# Editing an antibody Fv against 6-carboxy-5,6,7,8-tetrahydropterin synthase

The target was bacterial 6-carboxy-5,6,7,8-tetrahydropterin synthase. The site was a histidine-rich surface of strands, loops and a short stretch of helix. All structures and binding outcomes here were computed, and none came from an assay.

Target sequence: MPIVKLNCIVTFAASHFLTKYKGKCENLHGHNYKLVITIEDTVKENGMAIDFKDIKQIAEDKVLKIVDHRHLNDIIDNPSAENLAVWVWDKLKNDLPLIKLTVFETEDYYCEYEGK

Starting antibody: VH: QVQLVQSGGEVKKPGASVKVSCKASGYTFTDGELSWVRQAPGQGLEWMGWITPSSGDTNYEQKFQGRVTMTTDTSTGTAYMELRSLTSDDTAVYYCARMTLEKDDDGKLKQKDVWGQGTTVTVSS VL: DIQLTQSPDSLAVSLGERATINCKSSQSLLFKKFNQYFLAWYQQKPGQPPKLLIYWASNRASGVPDRFSGSGSGTDFTLTISSLQAEDVAVYYCQQSLTLLLTFGGGTKVDIK

Predicted structure:
Amino acid sequence: MPIVKLNCIVTFAASHFLTKYKGKCENLHGHNYKLVITIEDTVKENGMAIDFKDIKQIAEDKVLKIVDHRHLNDIIDNPSAENLAVWVWDKLKNDLPLIKLTVFETEDYYCEYEGK
Amino acid sequence: QVQLVQSGGEVKKPGASVKVSCKASGYTFTDGELSWVRQAPGQGLEWMGWITPSSGDTNYEQKFQGRVTMTTDTSTGTAYMELRSLTSDDTAVYYCARMTLEKDDDGKLKQKDVWGQGTTVTVSS
Amino acid sequence: DIQLTQSPDSLAVSLGERATINCKSSQSLLFKKFNQYFLAWYQQKPGQPPKLLIYWASNRASGVPDRFSGSGSGTDFTLTISSLQAEDVAVYYCQQSLTLLLTFGGGTKVDIK
């Protein structure tokens, strides 16, 4: 049976406090995050791997319900893209056959985490 | 001092669009986010969304999703809110607002808000 | 969405007497990192933008007279005007910023009796 990689993209809005220039002002910084959830699964005899809707539902229930429209500093002590990726991995690792998480902090900057 | 100065009032017909400007001064425009809030005559305050000038990231209240576009021009320090497909229910005063946390001389964080003067948009046939 | 319910809708108070306004949230407004409730109070007079009075449930904003105080925790919050002055006639709004989907209470109109 073929082995495929399935990628589910979810987005959420969140903020974090920035230690501003020379500590003078600490502003909330709203941000749109993109999360790419990569899993590995086999195509079964019915011609299907895990349903994309199920992947998305698990991500919504285990991750987005917690972080979407929240201040990340209240959830993750140091909410870098790296620490967010590790946090998301721990939330999903028992529900999905994860092989990689990709967190886009901006369109040009992203972090990949493979569970190590 | 920090100021937000908005564009003048407008009268529009149903189905038209309006674009309200908010010129910021007295601070680094890319620091923090701006909110847009409206208030229909005799009604309460209704938050519409925010924009983060440093990234252009936006988040809109669901009822405005698809009808509103918030943008900035960082070279002029100006934020814009465009509301499309106007109906009479969109008659309101529209405010831009900046809500920040600033350290005082004691190193404690204090909230400071700056609001624009408001822009009256009247939608009538 | 976090819903805020204010009571009463309107209030008439004699000059020099205490005015009390309540705000109830559909969920706790505690921001754990600061150990503060992200609940603010705004005053709005006709033809003017809102003015911040109280942030984090109980902190007075700069320039706000001592007669304004905020209290409460969890989901229940109160704005108190200890001795109502003529210039305090306004509509008062609570507002939460615990989430990025900011919400306001419906407002409480305060008048002189």

Numbering runs sequentially along each chain, and "heavy" and "light" mark antibody residues. Each candidate was made from, and compared with, the baseline, the best design up to that point.

## 1. Heavy S54D + light F31L

Heavy S54, in CDR-H2, grazed target H29, while light F31, in CDR-L1, packed against target F17, H71 and D74. Computed binding went down, and the baseline stayed. The model could not place this candidate reliably, so neither the new charge nor the lost ring could be singled out.

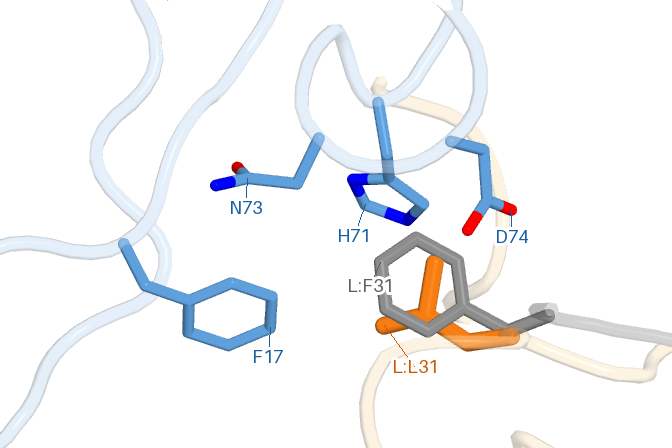
Light F31L near target F17, H71 and D74, with the old side chain gray, the new one orange and target residues blue. Each close-up shows one of several predicted models, with close polar atoms joined by dashes; the text goes by what most predictions agree on, which may be fewer bonds.

## 2. Heavy E33M

Heavy E33, in CDR-H1, made only marginal contact with target L28, H29 and G30. The candidate was far more likely to bind, by the model, and became the baseline. Methionine packed against all three and formed a backbone hydrogen bond with target L28, while heavy G32 gained a bond to target H29. A flexible, nonpolar side chain probably settled where a carboxylate was costly to bury.

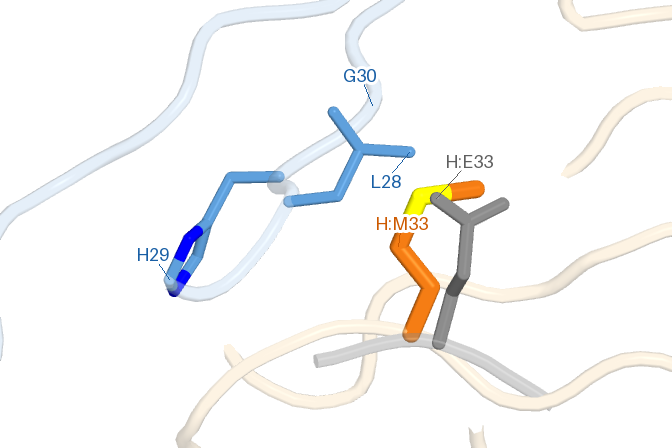
Heavy E33M beside target L28, H29 and G30.

## 3. Light F31I + light L100I

Light F31 rested on target F17, H71, N73 and D74. Light L100, in CDR-L3, lay against target A14, S15 and H69, bonding backbone to backbone with H69. The pair underperformed in silico and was dropped. Light I100 kept that bond, but light I31 reached only target D74. Lost aromatic packing was a plausible cause, though this candidate did not separate the edits.

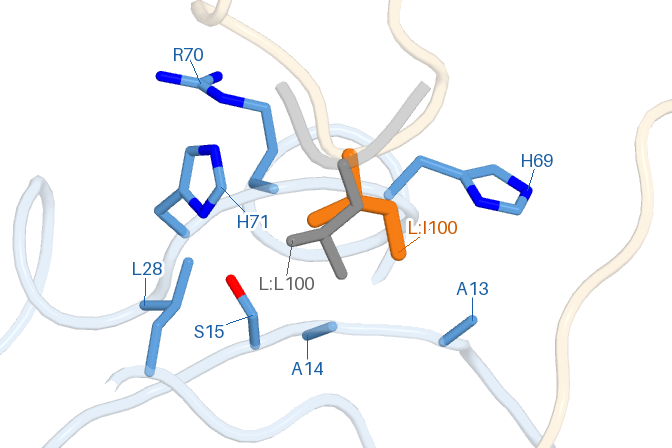
Light L100I near target A13, A14, S15, H69 and H71.

## 4. Heavy W50S + heavy E102D

Heavy W50, in CDR-H2, covered target G30 and H31, and heavy E102, in CDR-H3, skimmed target K24 and C25. The edits were predicted to be tolerated, without displacing the baseline. Serine made no lasting contact, and aspartate stayed peripheral. New contacts from heavy D57 to target N32 and heavy T100 to target N27 may have offset the missing ring.

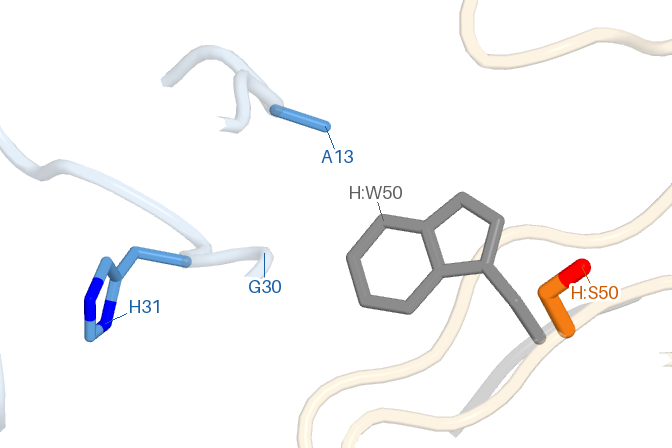
Heavy W50S near target A13, G30 and H31.

## 5. Heavy D31S

Heavy D31, in CDR-H1, packed against target K20 and formed a salt bridge with it. Serine was predicted to be damaging and was not kept. It hydrogen-bonded to target N27 instead, apparently a poor exchange for an acidic side chain within reach of the lysine.

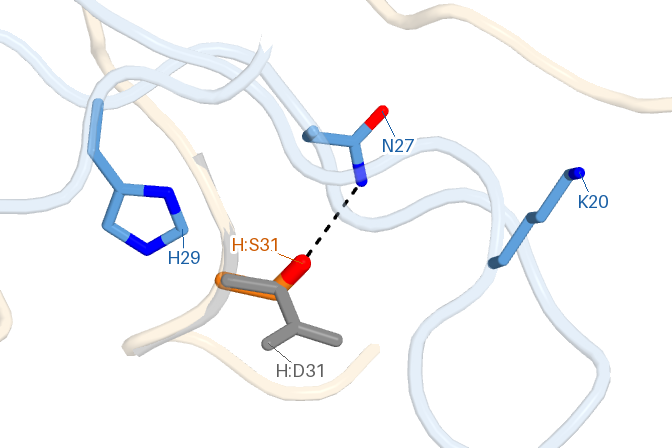
Heavy D31S near target K20, N27 and H29.

## 6. Light S97T

Light S97, in CDR-L3, hydrogen-bonded to target H71 through its backbone. Computed binding held steady, as did the baseline. Threonine made the same bond, so its extra methyl group seemed to matter little.

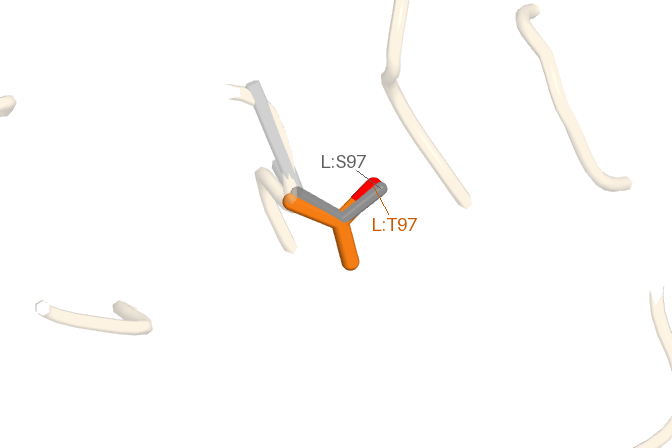
Light S97T, with no target residue close enough to draw.

## 7. Heavy T30L

Heavy T30, in CDR-H1, only brushed target H29. The candidate matched the baseline in silico and was set aside. Leucine made equally little contact, probably sitting too far out for its hydrophobic surface to help.

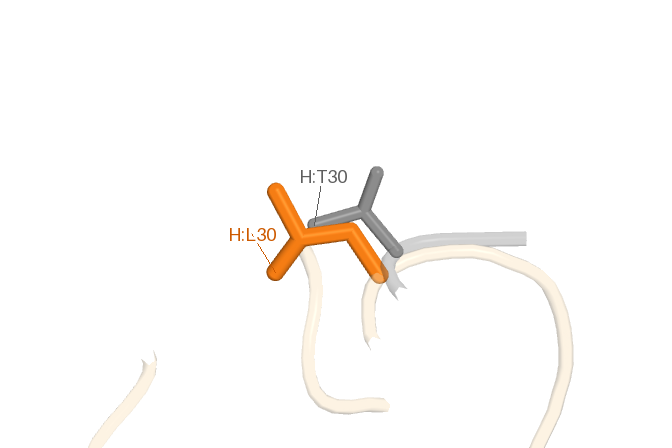
Heavy T30L, with no target residue near enough to show.

## 8. Heavy D57N

Heavy D57, in CDR-H2, packed against and hydrogen-bonded to target H31. Computed binding fell sharply, and the edit was discarded. Asparagine retained both interactions, although heavy M33 lost its packing on target G30. These contacts did not explain so large a drop.

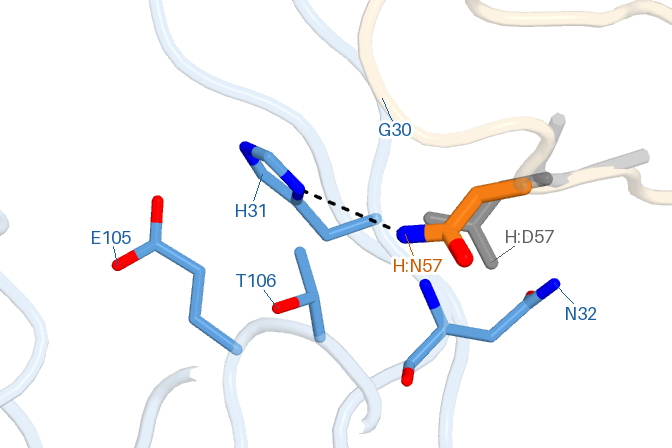
Heavy D57N near target G30, H31 and N32.

## 9. Light L100Y

Light L100 lay along target A14, S15 and H69, with its backbone bonded to that of H69. By the model, tyrosine made the antibody less likely to bind, so leucine stayed. The new residue added target A13 and still hydrogen-bonded to H69, but the backbone pairing disappeared, and heavy M33 lost packing on target H29 and G30. The bulky ring may have disturbed the fit.

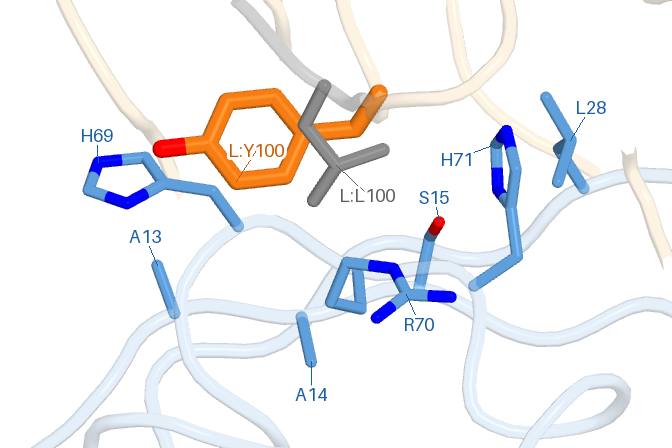
Light L100Y near target A13, A14, S15 and H69.

## 10. Light L98F

Light L98, in CDR-L3, made a backbone hydrogen bond to target H71. Phenylalanine was predicted to be tolerated but was not adopted. It packed against target R70 in place of that bond, while the salt bridge from heavy D31 to target K20 lapsed. Gains and losses apparently balanced.

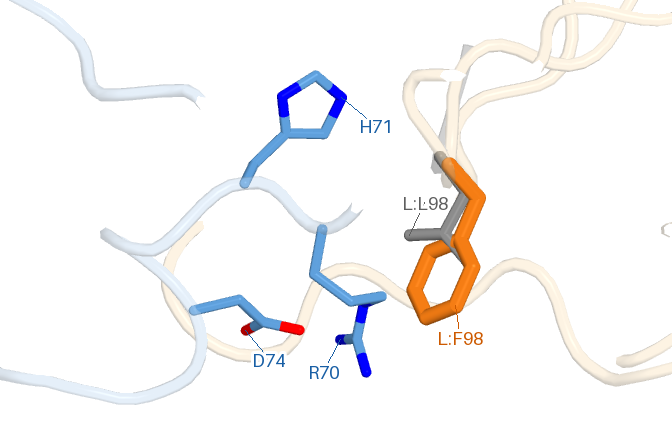
Light L98F near target R70, H71 and D74.

## 11. Heavy L101N

Heavy L101, in CDR-H3, packed against target F17 and E26 and paired with the E26 backbone. The edit was predicted to be advantageous and entered the baseline. Asparagine preserved the pairing, added another hydrogen bond to the E26 backbone, and bonded to target N27 through its own main chain. Light F38 gained packing on target F17.

An amide likely suited this exposed backbone better than a hydrocarbon did. The heavy D31 salt bridge was lost here too, suggesting that it was not essential.

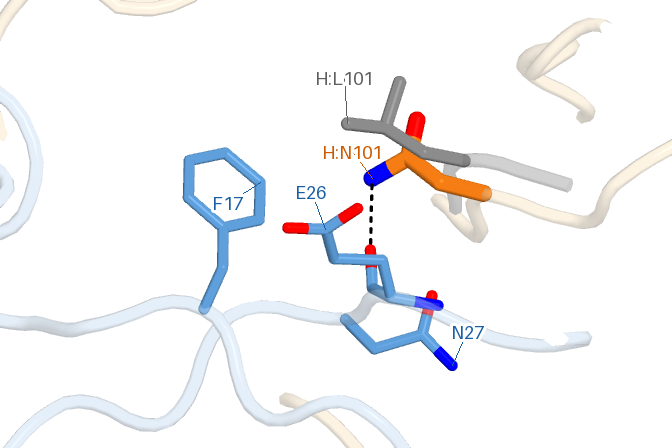
Heavy L101N beside target F17, E26 and N27.

## 12. Light F34L

Light F34, in CDR-L1, leaned on target F17 and E26. The leucine version underperformed in silico and went no further. It held no stable target contact, and heavy N101 lost its backbone pairing with target E26. The ring's reach probably supported both its own packing and the neighboring loop.

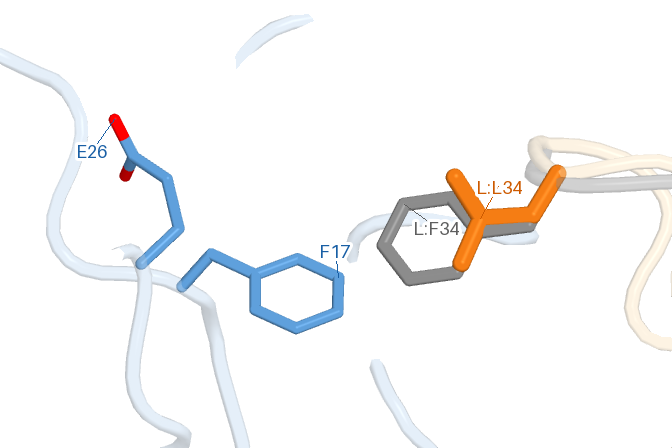
Light F34L near target F17 and E26.

## 13. Light L100F

In this baseline, light L100 touched target A13, A14, S15, H69 and H71, with the same backbone bond to H69. Computed binding declined, and leucine was retained. Phenylalanine preserved all these contacts, so they offered no explanation. Together with tyrosine, the result suggested that a rigid aromatic ring fitted poorly here.

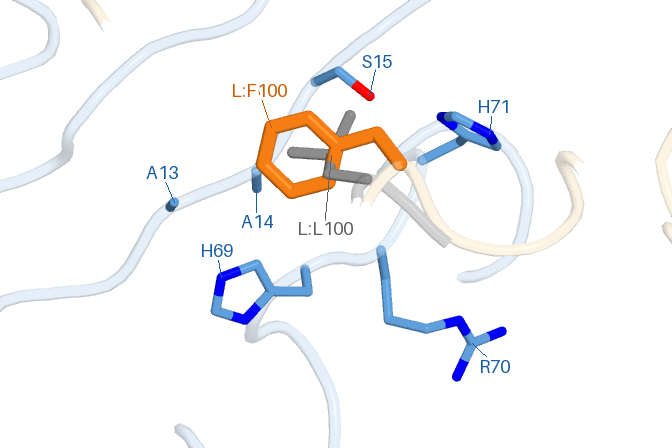
Light L100F near target A13, A14, S15, H69 and H71.

## 14. Heavy D57G + heavy T58H

In CDR-H2, heavy D57 packed against and bonded to target H31, while the heavy T58 backbone bonded to target N32. The pair outperformed the baseline in silico and replaced it. Glycine hardly touched the target, and histidine kept the bond to N32. Nearby, heavy T52 gained packing on target G30, heavy S54 bonded to target H29, and heavy S55 bonded to the target G30 backbone.

The loop may have reseated thanks to glycine's flexibility, but neither edit was tested alone. Evidently the model did not require a negative charge at heavy 57 in this setting.

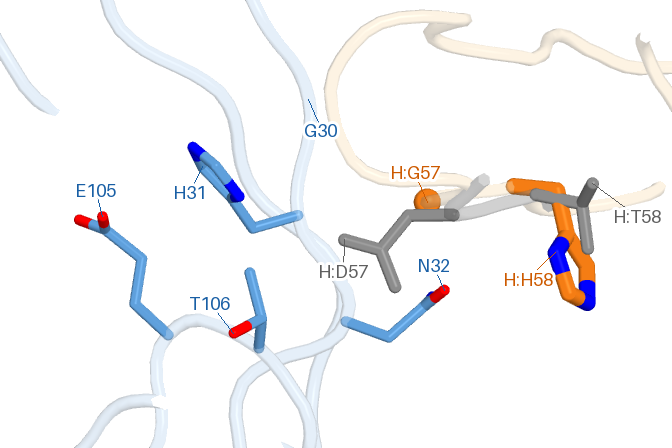
Heavy D57G + heavy T58H near target G30, H31 and N32.

## 15. Light L100I

Light L100 now contacted target A14, S15, H69 and H71, still pairing with the H69 backbone. Computed binding was essentially unchanged, and the baseline stood. Isoleucine packed against target A13 and H69 and kept the backbone bond, so a similarly sized aliphatic residue seemed sufficient. This pointed toward light F31I as the liability in candidate 3, although the baselines differed.

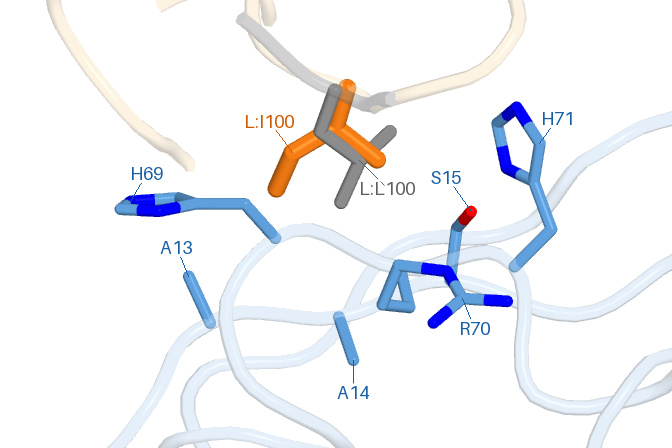
Light L100I near target A13, A14, S15 and H69.

## 16. Heavy K103A

Heavy K103, in CDR-H3, packed against target G23 and K24 and paired with the K24 backbone. Alanine was predicted to be severely damaging and was rejected. Only packing on K24 survived, and heavy T28 and D31 lost contacts with target Y21, K20 and H29. The long lysine side chain may have steadied this whole edge of the interface.

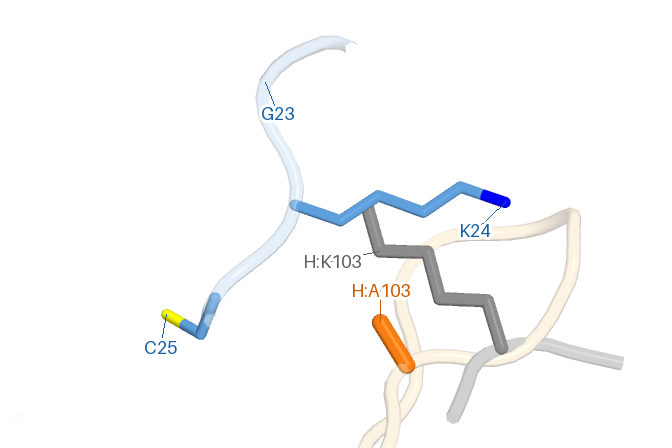
Heavy K103A near target G23, K24 and C25.

## What this target wants from a binder

Candidate 14 was the best design, carrying heavy E33M + D57G + T58H + L101N with an unchanged light chain. Its interface was modelled with confidence, and it was far more likely to bind than the start, by the model.

Final sequence: VH: QVQLVQSGGEVKKPGASVKVSCKASGYTFTDGMLSWVRQAPGQGLEWMGWITPSSGGHNYEQKFQGRVTMTTDTSTGTAYMELRSLTSDDTAVYYCARMTNEKDDDGKLKQKDVWGQGTTVTVSS VL: DIQLTQSPDSLAVSLGERATINCKSSQSLLFKKFNQYFLAWYQQKPGQPPKLLIYWASNRASGVPDRFSGSGSGTDFTLTISSLQAEDVAVYYCQQSLTLLLTFGGGTKVDIK

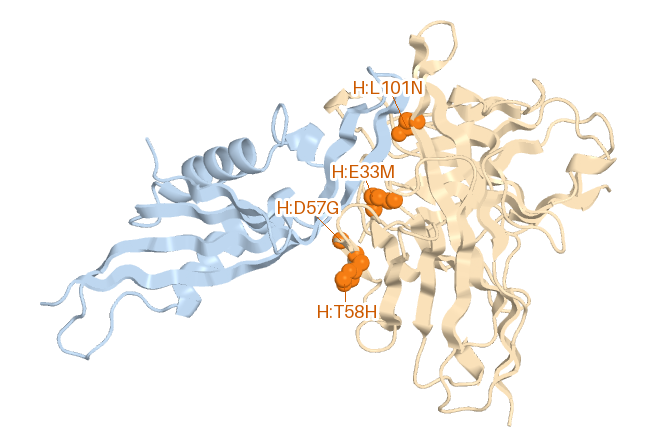
The final complex, with the target pale blue, the binder pale orange and side chains that differ from the start as orange spheres.

The predictions favored close engagement of the target backbone from K24 to N32. That meant nonpolar methionine at heavy 33 against target L28 and H29, asparagine at heavy 101 beside target E26 and N27, and lysine at heavy 103 along target G23 and K24. Aspartate was preferred to serine at heavy 31, near target K20. Heavy G57 and H58 were favored as a pair, with small hydroxyl-bearing neighbors bonding to target H29 and G30.

On the light chain, the model favored phenylalanine against target F17, clearly at position 34 and probably at 31, and leucine or isoleucine at 100 beside target H69. Heavy 30 and light 97 and 98 accepted the replacements tried, as did heavy 50 and 102 together.

The predictions argued against glutamate at heavy 33, asparagine at heavy 57, shortening heavy K103, removing the CDR-L1 rings beside target F17, and placing an aromatic ring at light 100.